# Antibody substitutions at a strand of an archaeal TIGR04076 protein

Target, a TIGR04076 family protein from an Asgard group archaeon: MAKKYPVKITIVRKFSSEEVFGHEHYYPDGRKSTLCPHFDENEEIIIDHAYIDLPSDWPCSWAWMDLWKDLSVLSLGGDFSHTEPRITYTTCRDGTKPVVFKLERIEEEEE

Starting antibody Fv: VH: EVQLVESGGGVVQPGGSLRLSCAASGFTFSYFSMHWVRQAPGKGLEWVSVISSSGDDTYYADSVKGRFSISRDDSKNSLYLQMNSLRTEDTALYYCAKNPSYTKGGITRFIPGLGVWGQGTTVTVSS VL: QSVLTQPPSASGTPGQRVTISCSGSSSNIGDRILNWYQQLPGTAPKLLIYSGDRRPSGVPDRFSGSKSGTSASLAISGLQSEDEADYYCAATGRGKTIVFGGGTKLTVL

Folding the sequences together gives this model.
Amino acid sequence: MAKKYPVKITIVRKFSSEEVFGHEHYYPDGRKSTLCPHFDENEEIIIDHAYIDLPSDWPCSWAWMDLWKDLSVLSLGGDFSHTEPRITYTTCRDGTKPVVFKLERIEEEEE
Amino acid sequence: EVQLVESGGGVVQPGGSLRLSCAASGFTFSYFSMHWVRQAPGKGLEWVSVISSSGDDTYYADSVKGRFSISRDDSKNSLYLQMNSLRTEDTALYYCAKNPSYTKGGITRFIPGLGVWGQGTTVTVSS
Amino acid sequence: QSVLTQPPSASGTPGQRVTISCSGSSSNIGDRILNWYQQLPGTAPKLLIYSGDRRPSGVPDRFSGSKSGTSASLAISGLQSEDEADYYCAATGRGKTIVFGGGTKLTVL
């Protein structure tokens, strides 16, 4: 089996709908759109390795789909060309109140 | 068993220096941000400083900025607070703390804030 | 310093519900993470509520939290004598700093 690495996910920033649109934004049902309710800014999440299936306590299934490919690359020892080794940044697909994630492969010295 | 044990407190004169240590065990130290919090006798809690899990980011309360320096040594599972130019108002019980974490459903979440605390070490600054 | 305002004291009788308020401004409570801490006499503080309304493992469900706008509230139902303690709200600030409220001494009559 290929070696798999844990990946740390950091919630770098949440953007409000007001920040995105430059004015208040509302859902079609009239509720005010503000901030993502699923993640807290500066929260960190560790995944022991990339999963095919959504982990049962993962906060937002849409964000899982957005992160899954990058998690898989990092977990399997890959790197991205535009960031430091073991690190990448990405966002969720909710363009009305996006969340920015930092993803970092954890490598520990073998004893 | 998660344990945090502070040491290095003592009595110093104003203008003096002390270095506090916090020895950690029972968890993977490198995964956690670490904090110092103090409590003056008979007073409330005052946050002092934080260092990120990577060690790359440090933040300080305005009352100590420029005088205190937080650091960590992950190979020794230890957190430090170097306190310089001490003042009488720095007299307090100093706690270290790690941020909260929760493992459920195949993931571990690390929440900003203060989770498990040590028992504290006393610093007295008096002339 | 930033100010989180708590009443200096609160009281209740066993079995009753007591609430402790925490008031701030948009710059310190707003969209920030809000936690509550219990400090029993002579002991280190303990995390009681995190992220506004979540309980850590081991905290009874008679403790609950809420947060709205620039205010937060800790509720203790079924008050017991061992709940007599100091309670602090704390907010995580921009730049990852933490601000504590002044604390509330809860007395069980």
């Amino acid at each position: 089996m290929a070696k798999k690495y844990p990946v740390k996910i950091t919630i770098v920033r949440k953007f409000s709908s007001e920040e995105v649109f430059g004015h208040e934004h509302y859902y079609p049902d009239g509720r005010k759109s503000t901030l993502c309710p699923h993640f807290d800014e500066n929260e960190e999440i560790i995944i022991d390795h990339a999963y095919i299936d959504l982990p049962s306590d993962w906060p937002c299934s849409w964000a899982w789909m957005d992160l899954w490919k990058d998690l898989s690359v990092l977990s399997l020892g890959g790197d991205f060309s535009h960031t430091e080794p073991r690190i990448t940044y990405t966002t969720c697909r909710d363009g009305t109140k996006p969340v920015v994630f930092k993803l970092e492969r954890i490598e520990e010295e073998e004893e | 068993e998660v344990q945090l044990v502070e040491s290095g407190g003592g009595v110093v004169q104003p203008g003096g220096s002390l270095r506090l240590s916090c020895a950690a065990s029972g968890f993977t130290f490198s995964y956690f941000s670490m904090h110092w919090v103090r409590q003056a006798p008979g007073k409330g809690l005052e946050w002092v400083s934080v260092i990120s899990s990577s060690g790359d980011d440090t933040y300080y309360a305005d009352s100590v900025k420029g005088r205190f320096s937080i650091s960590r040594d992950d190979s020794k599972n230890s957190l430090y607070l170097q306190m310089n130019s001490l003042r009488t108002e720095d007299t307090a019980l100093y706690y270290c703390a790690k941020n909260p974490s929760y493992t459920k459903g195949g993931i571990t979440r690390f929440i900003p804030g203060l989770g498990v605390w040590g028992q504290g070490t006393t610093v007295t600054v008096s002339s | 310093q930033s100010v989180l305002t708590q009443p200096p004291s609160a009281s209740g009788t066993p079995g009753q519900r007591v609430t402790i308020s925490c008031s701030g401004s948009s710059s310190n409570i707003g969209d920030r993470i809000l936690n509550w801490y219990q400090q029993l006499p002579g002991t280190a503080p303990k995390l009681l509520i995190y992220s506004g309304d979540r309980r850590p493992s081991g905290v009874p469900d008679r403790f609950s939290g809420s947060k709205s706008g620039t205010s937060a509230s800790l509720a203790i139902s079924g008050l017991q004598s061992e709940d007599e303690a100091d309670y602090y709200c704390a907010a995580t600030g921009r730049g990852k700093t933490i601000v504590f409220g002044g604390g509330t001494k809860l007395t069980v009559l």

The site centred on the target strand from N42 to I47, flanked by acidic loop residues such as D40 and D57. Target residues carry no prefix here, while H: and L: mark the antibody's heavy and light chains, each numbered sequentially.

CDR-H3 lay along that strand, with H:T108 and H:F110 pairing backbone to backbone with I46 and E44. H:I107 rested on a largely hydrophobic patch, and H:R109 formed a salt bridge with E43. All structures and outcomes here were computed, and none was tested experimentally.

## Variant 1

Three substitutions came together: S to Y at position H:53, I to G at H:107 and K to R at L:96. Predicted binding was far weaker than for the starting design, the first baseline.

The antibody could not be placed reliably, so the new contacts are unknown. H:I107 had covered I45, I47, P55, D57 and W58. Glycine has no side chain to do that, although the bulky tyrosine near K8 and E44 may also have contributed.

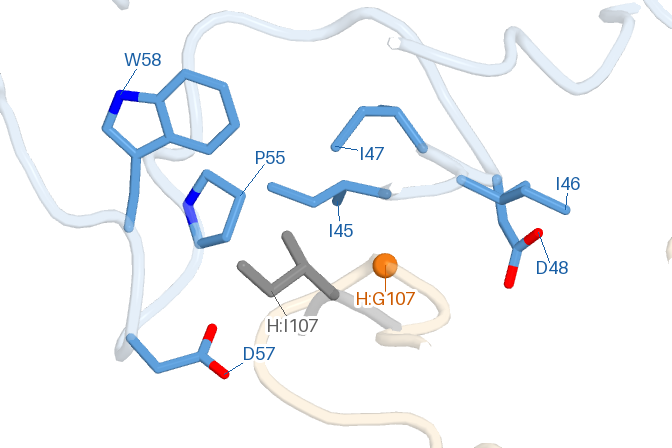
I to G at H:107, with the old side chain in gray, the new residue in orange and target residues including I45, I47 and W58 in blue. Dashes in these pictures mark polar contacts in a single prediction; the text follows the consensus of the predictions, so the two can differ.

## Variant 2

Combining Y to M at position H:31, I to R at H:107 and K to R at L:96 also made predicted binding much weaker.

Again no dependable model of the complex emerged. Arginine would bring a charge onto the hydrophobic patch, a plausible cost. But the CDR-H1 tyrosine that had leaned on I46 and I106 and hydrogen-bonded to E108 was also gone.

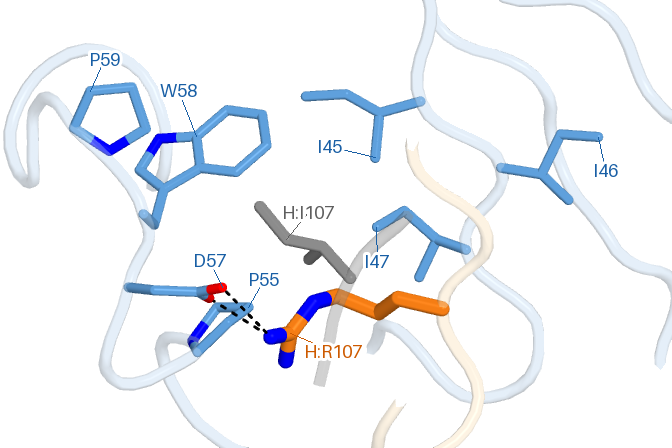
I to R at H:107, with target I45, I47, P55 and W58.

## Variant 3

With R to I at position H:109 alone, predicted binding was weaker.

Isoleucine touched I45 but gave up the arginine's salt bridge to E43 and its contact with P59. H:I111 and H:P112 also came away from E43. New polar contacts elsewhere apparently did not make up for loosening this part of the loop.

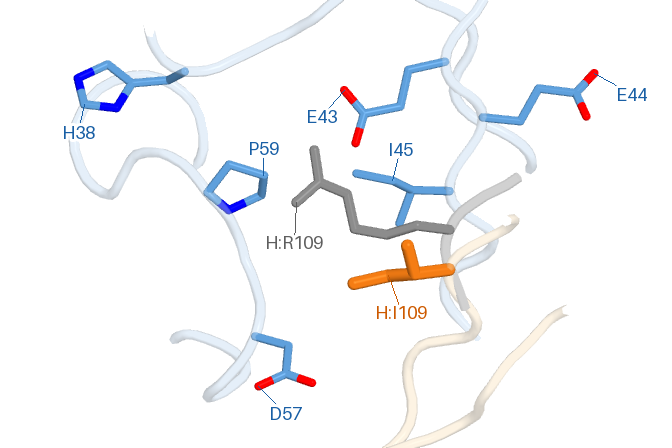
R to I at H:109, with target E43, I45 and P59.

## Variant 4

I to R at position H:111 gave stronger predicted binding, and this variant became the baseline.

Isoleucine had simply rested against E43. Arginine kept that contact and added salt bridges to D40 and E43, probably a better match for this acidic corner. Nearby, H:R109 gained a hydrogen bond to the backbone of target H38 and a contact with I45.

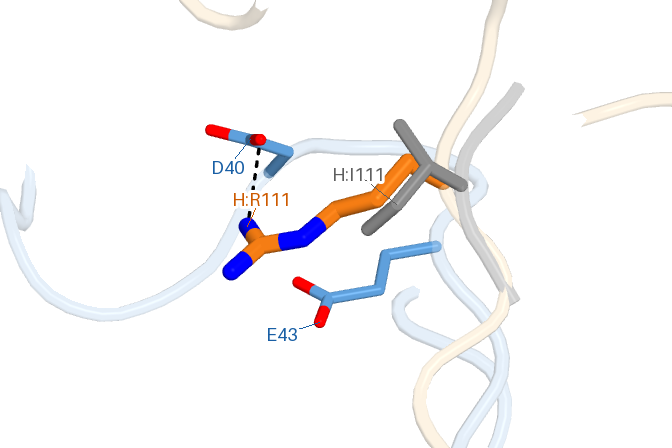
I to R at H:111, with target D40 and E43.

## Variant 5

Changing K to Y at position H:104 weakened predicted binding.

Both side chains lay against D57, but the backbone hydrogen bond between H:G105 and S56 disappeared. That loss, or the removal of a positive charge beside D57, may explain the result.

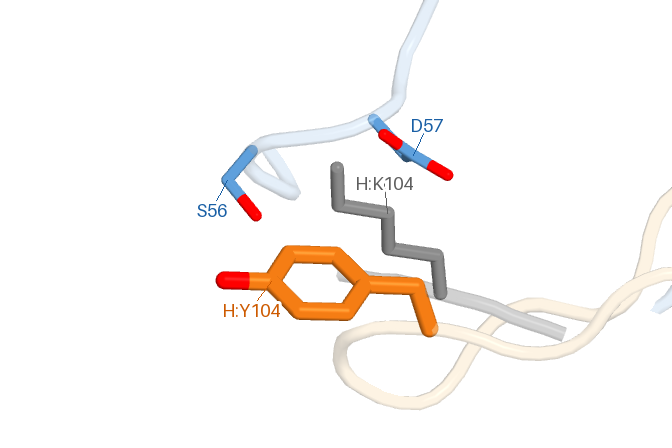
K to Y at H:104, with target S56 and D57.

## Variant 6

This variant joined G to N at position H:106, I to M at H:107 and K to R at L:96. Predicted binding was stronger, and all three entered the baseline alongside H:R111.

H:N106 made a backbone hydrogen bond with D48, extending the pairing along the strand. Methionine covered the same patch as isoleucine, and L:R96 in CDR-L3 stayed on N42 while adding a salt bridge to E44. H:K104 also gained a salt bridge to D57, though a few contacts lapsed, including the bond from H:G105 to S56. No single substitution can take the credit.

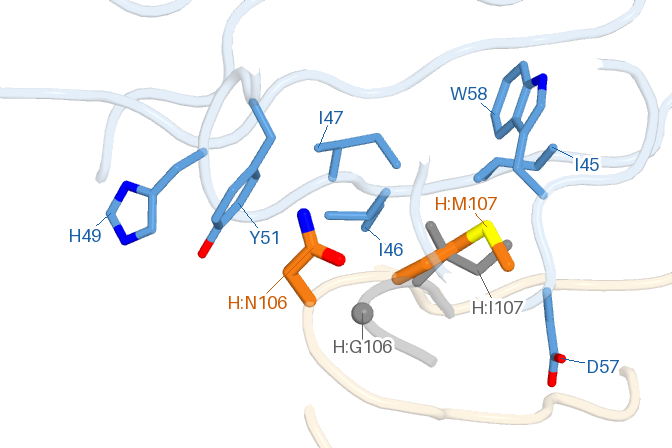
I to M at H:107 and G to N at H:106, with target I45, I47, D57 and W58.

## Variant 7

After D to Y at position L:31, predicted binding was far weaker than for the new baseline.

Neither residue held a steady target contact from this CDR-L1 position. Its neighbour L:R32 gained a salt bridge to E41 but approached the like-charged R13, and H:S53 lost a hydrogen bond to E44. These indirect changes do not clearly explain so large a drop.

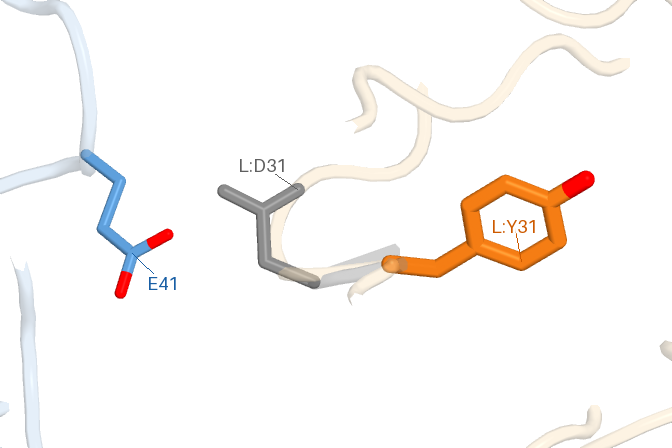
D to Y at L:31, with target E41.

## Variant 8

Y to L at position H:102, R to Y at H:109 and I to N at L:33 together weakened predicted binding sharply.

H:L102 lost the tyrosine's hydrogen bond to D57. H:Y109 touched I45 and D57 but lacked the arginine's links to E43 and the target H38 backbone, while L:N33 stayed against D40. The antibody shifted, and H:R111 lost its salt bridge to D40, suggesting that the missing polar contacts had helped position the loop.

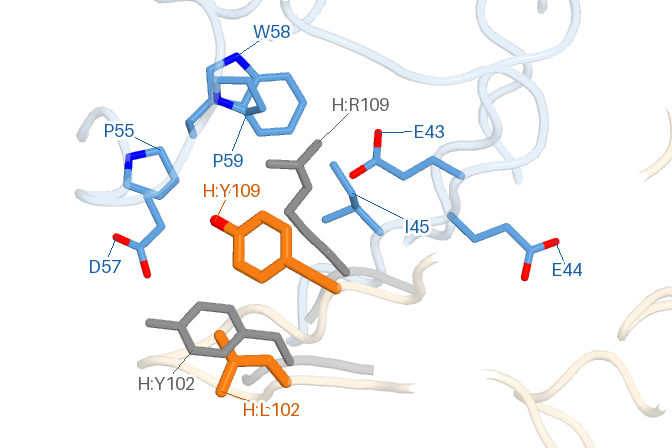
R to Y at H:109 and Y to L at H:102, with target E43, I45, D57 and P59.

## Variant 9

The substitutions were Y to R at position H:102, M to N at H:107 and R to Q at L:96. Predicted binding came out much weaker.

The small, polar H:N107 kept P55 and hydrogen-bonded to the S56 backbone, but no longer reached I45, I47, D57 or W58. Uncovering that patch was probably costly. However, the bond from H:102 to D57 and the salt bridge from L:96 to E44 vanished too.

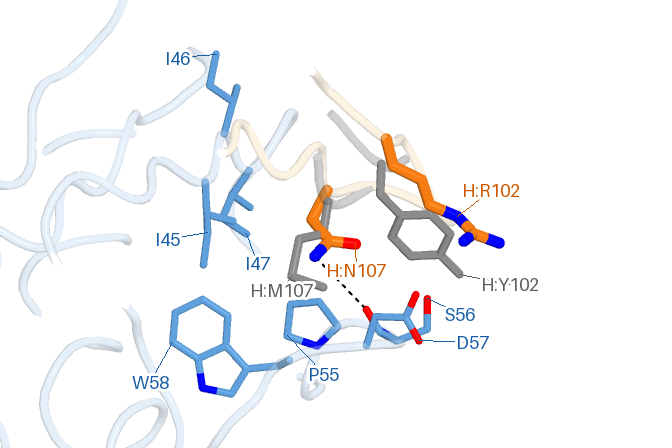
M to N at H:107 and Y to R at H:102, with target I45, I47, P55, S56 and D57.

## Variant 10

F to Y at position H:110 left predicted binding essentially unchanged, so the baseline kept phenylalanine.

Either ring lay over E44 and I46, with the backbone bond to E44 intact. The added hydroxyl seemed to offer little.

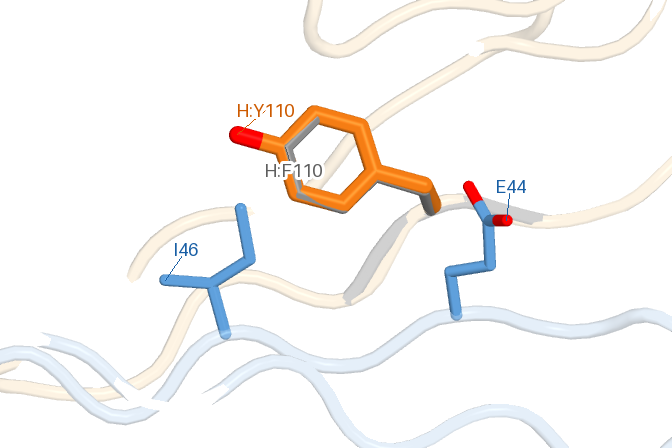
F to Y at H:110, with target E44 and I46.

## Variant 11

Exchanging I to L at position L:33 made no appreciable difference to predicted binding and was not carried forward.

Both isomers rested against D40, suggesting that this contact was indifferent to where the side chain branched.

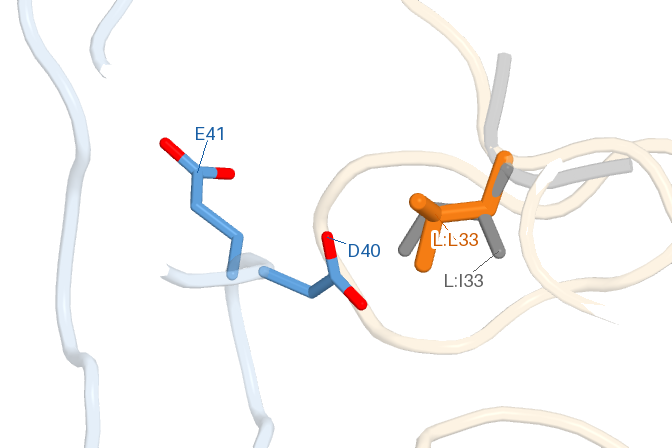
I to L at L:33, with target D40 and E41.

## Variant 12

With S to T at position H:53, K to N at H:104 and R to Y at H:109, predicted binding was far weaker.

The complex was too uncertain for new contacts to be read. In the baseline, H:S53 in CDR-H2 had hydrogen-bonded to K8 and E44, while H:K104 and H:R109 had paired with D57 and E43. Removing two positive charges from an acidic interface was a likely contributor.

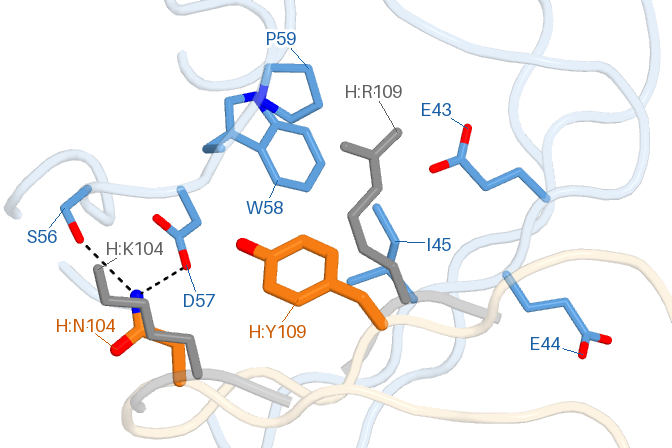
R to Y at H:109 and K to N at H:104, with target E43, I45, D57 and P59.

## Variant 13

K to Y at position H:104, F to Y at H:110 and R to Y at H:111 left predicted binding about level, and the baseline stood.

The salt bridges to D57 and D40 were lost, but H:Y104 lay against D57, H:Y111 lay against E43, and H:Y110 preserved the phenylalanine's contacts. Aromatic packing may have compensated. Since H:Y104 alone had been unfavourable in variant 5, its effect seemed to depend on the surrounding sequence.

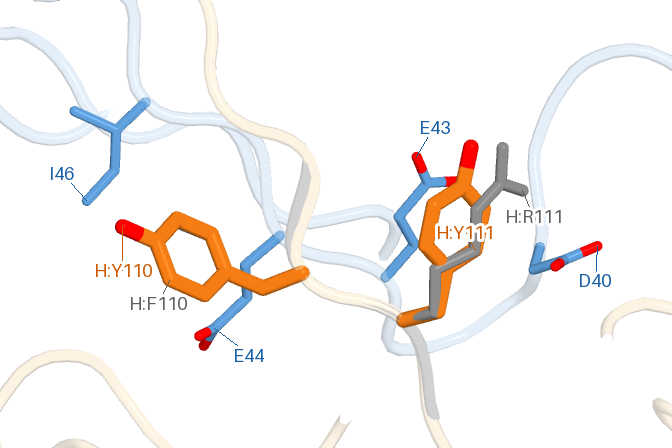
F to Y at H:110 and R to Y at H:111, with target D40, E43, E44 and I46.

## Variant 14

Next came P to Q at position H:112, G to A at H:113 and R to Y at L:96, which yielded weaker predicted binding.

H:Q112 kept N42 but lost the proline's contact with E43, and H:A113, like the glycine, made no lasting contact. L:Y96 stayed on N42 without the E44 salt bridge, and H:R111 let go of D40. Both lost charge pairing and a more flexible loop could have contributed.

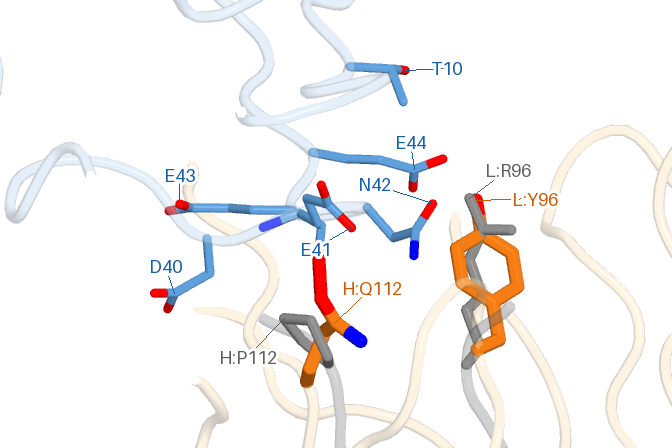
P to Q at H:112 and R to Y at L:96, with target D40, N42, E43 and E44.

## Variant 15

Y to F at position H:31, R to E at H:111 and G to Y at L:95 greatly weakened predicted binding.

H:F31 still covered I46 and I106, and L:95 only grazed N42 before and after. The clearest change was at H:111, where glutamate lost the D40 salt bridge and found no stable partner. Repulsion from D40 and E43 is a reasonable inference, though this substitution was not isolated.

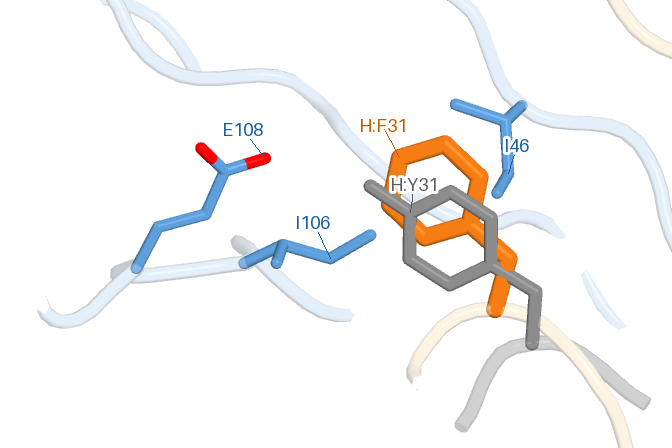
Y to F at H:31, with target I46, I106 and E108.

## The best design and what the target favours

Variant 6 was the best overall, with far stronger predicted binding than the start. It carried H:N106, H:M107, H:R111 and L:R96.

Final sequence: VH: EVQLVESGGGVVQPGGSLRLSCAASGFTFSYFSMHWVRQAPGKGLEWVSVISSSGDDTYYADSVKGRFSISRDDSKNSLYLQMNSLRTEDTALYYCAKNPSYTKGNMTRFRPGLGVWGQGTTVTVSS VL: QSVLTQPPSASGTPGQRVTISCSGSSSNIGDRILNWYQQLPGTAPKLLIYSGDRRPSGVPDRFSGSKSGTSASLAISGLQSEDEADYYCAATGRGRTIVFGGGTKLTVL

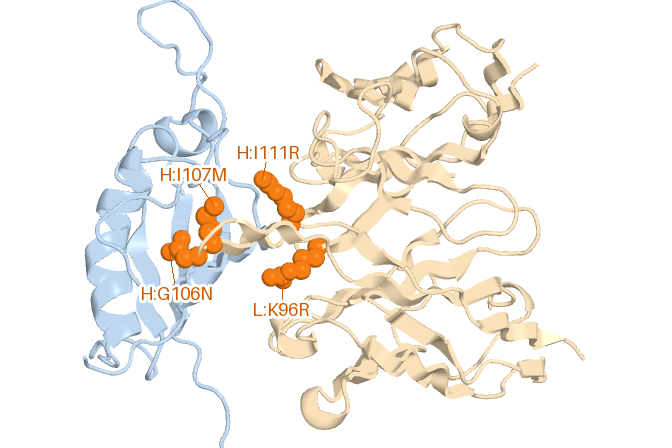
The final complex, with the target in pale blue, the antibody in pale orange and side chains that differ from the start as orange spheres.

The predictions favoured a CDR-H3 whose backbone paired with D48, I46 and E44 through H:106, H:108 and H:110. Along it, they preferred a sizeable hydrophobic side chain at H:107, isoleucine or methionine, over I45, I47, P55 and W58. Phenylalanine and tyrosine served equally at H:110, as did isoleucine and leucine at L:33.

Around that core, they favoured positive charges facing the target's acids: arginine at H:109 for E43, at H:111 for D40 and, on less direct evidence, at L:96 for E44. Lysine suited H:104 beside D57, although tyrosines at H:104 and H:111 were tolerated in one combination.

The predictions argued against replacing H:R109 or putting tyrosine at L:31. From combined substitutions only, they also suggested keeping H:Y102 and H:P112, and avoiding glycine or a polar or charged residue at H:107 and an acid at H:111.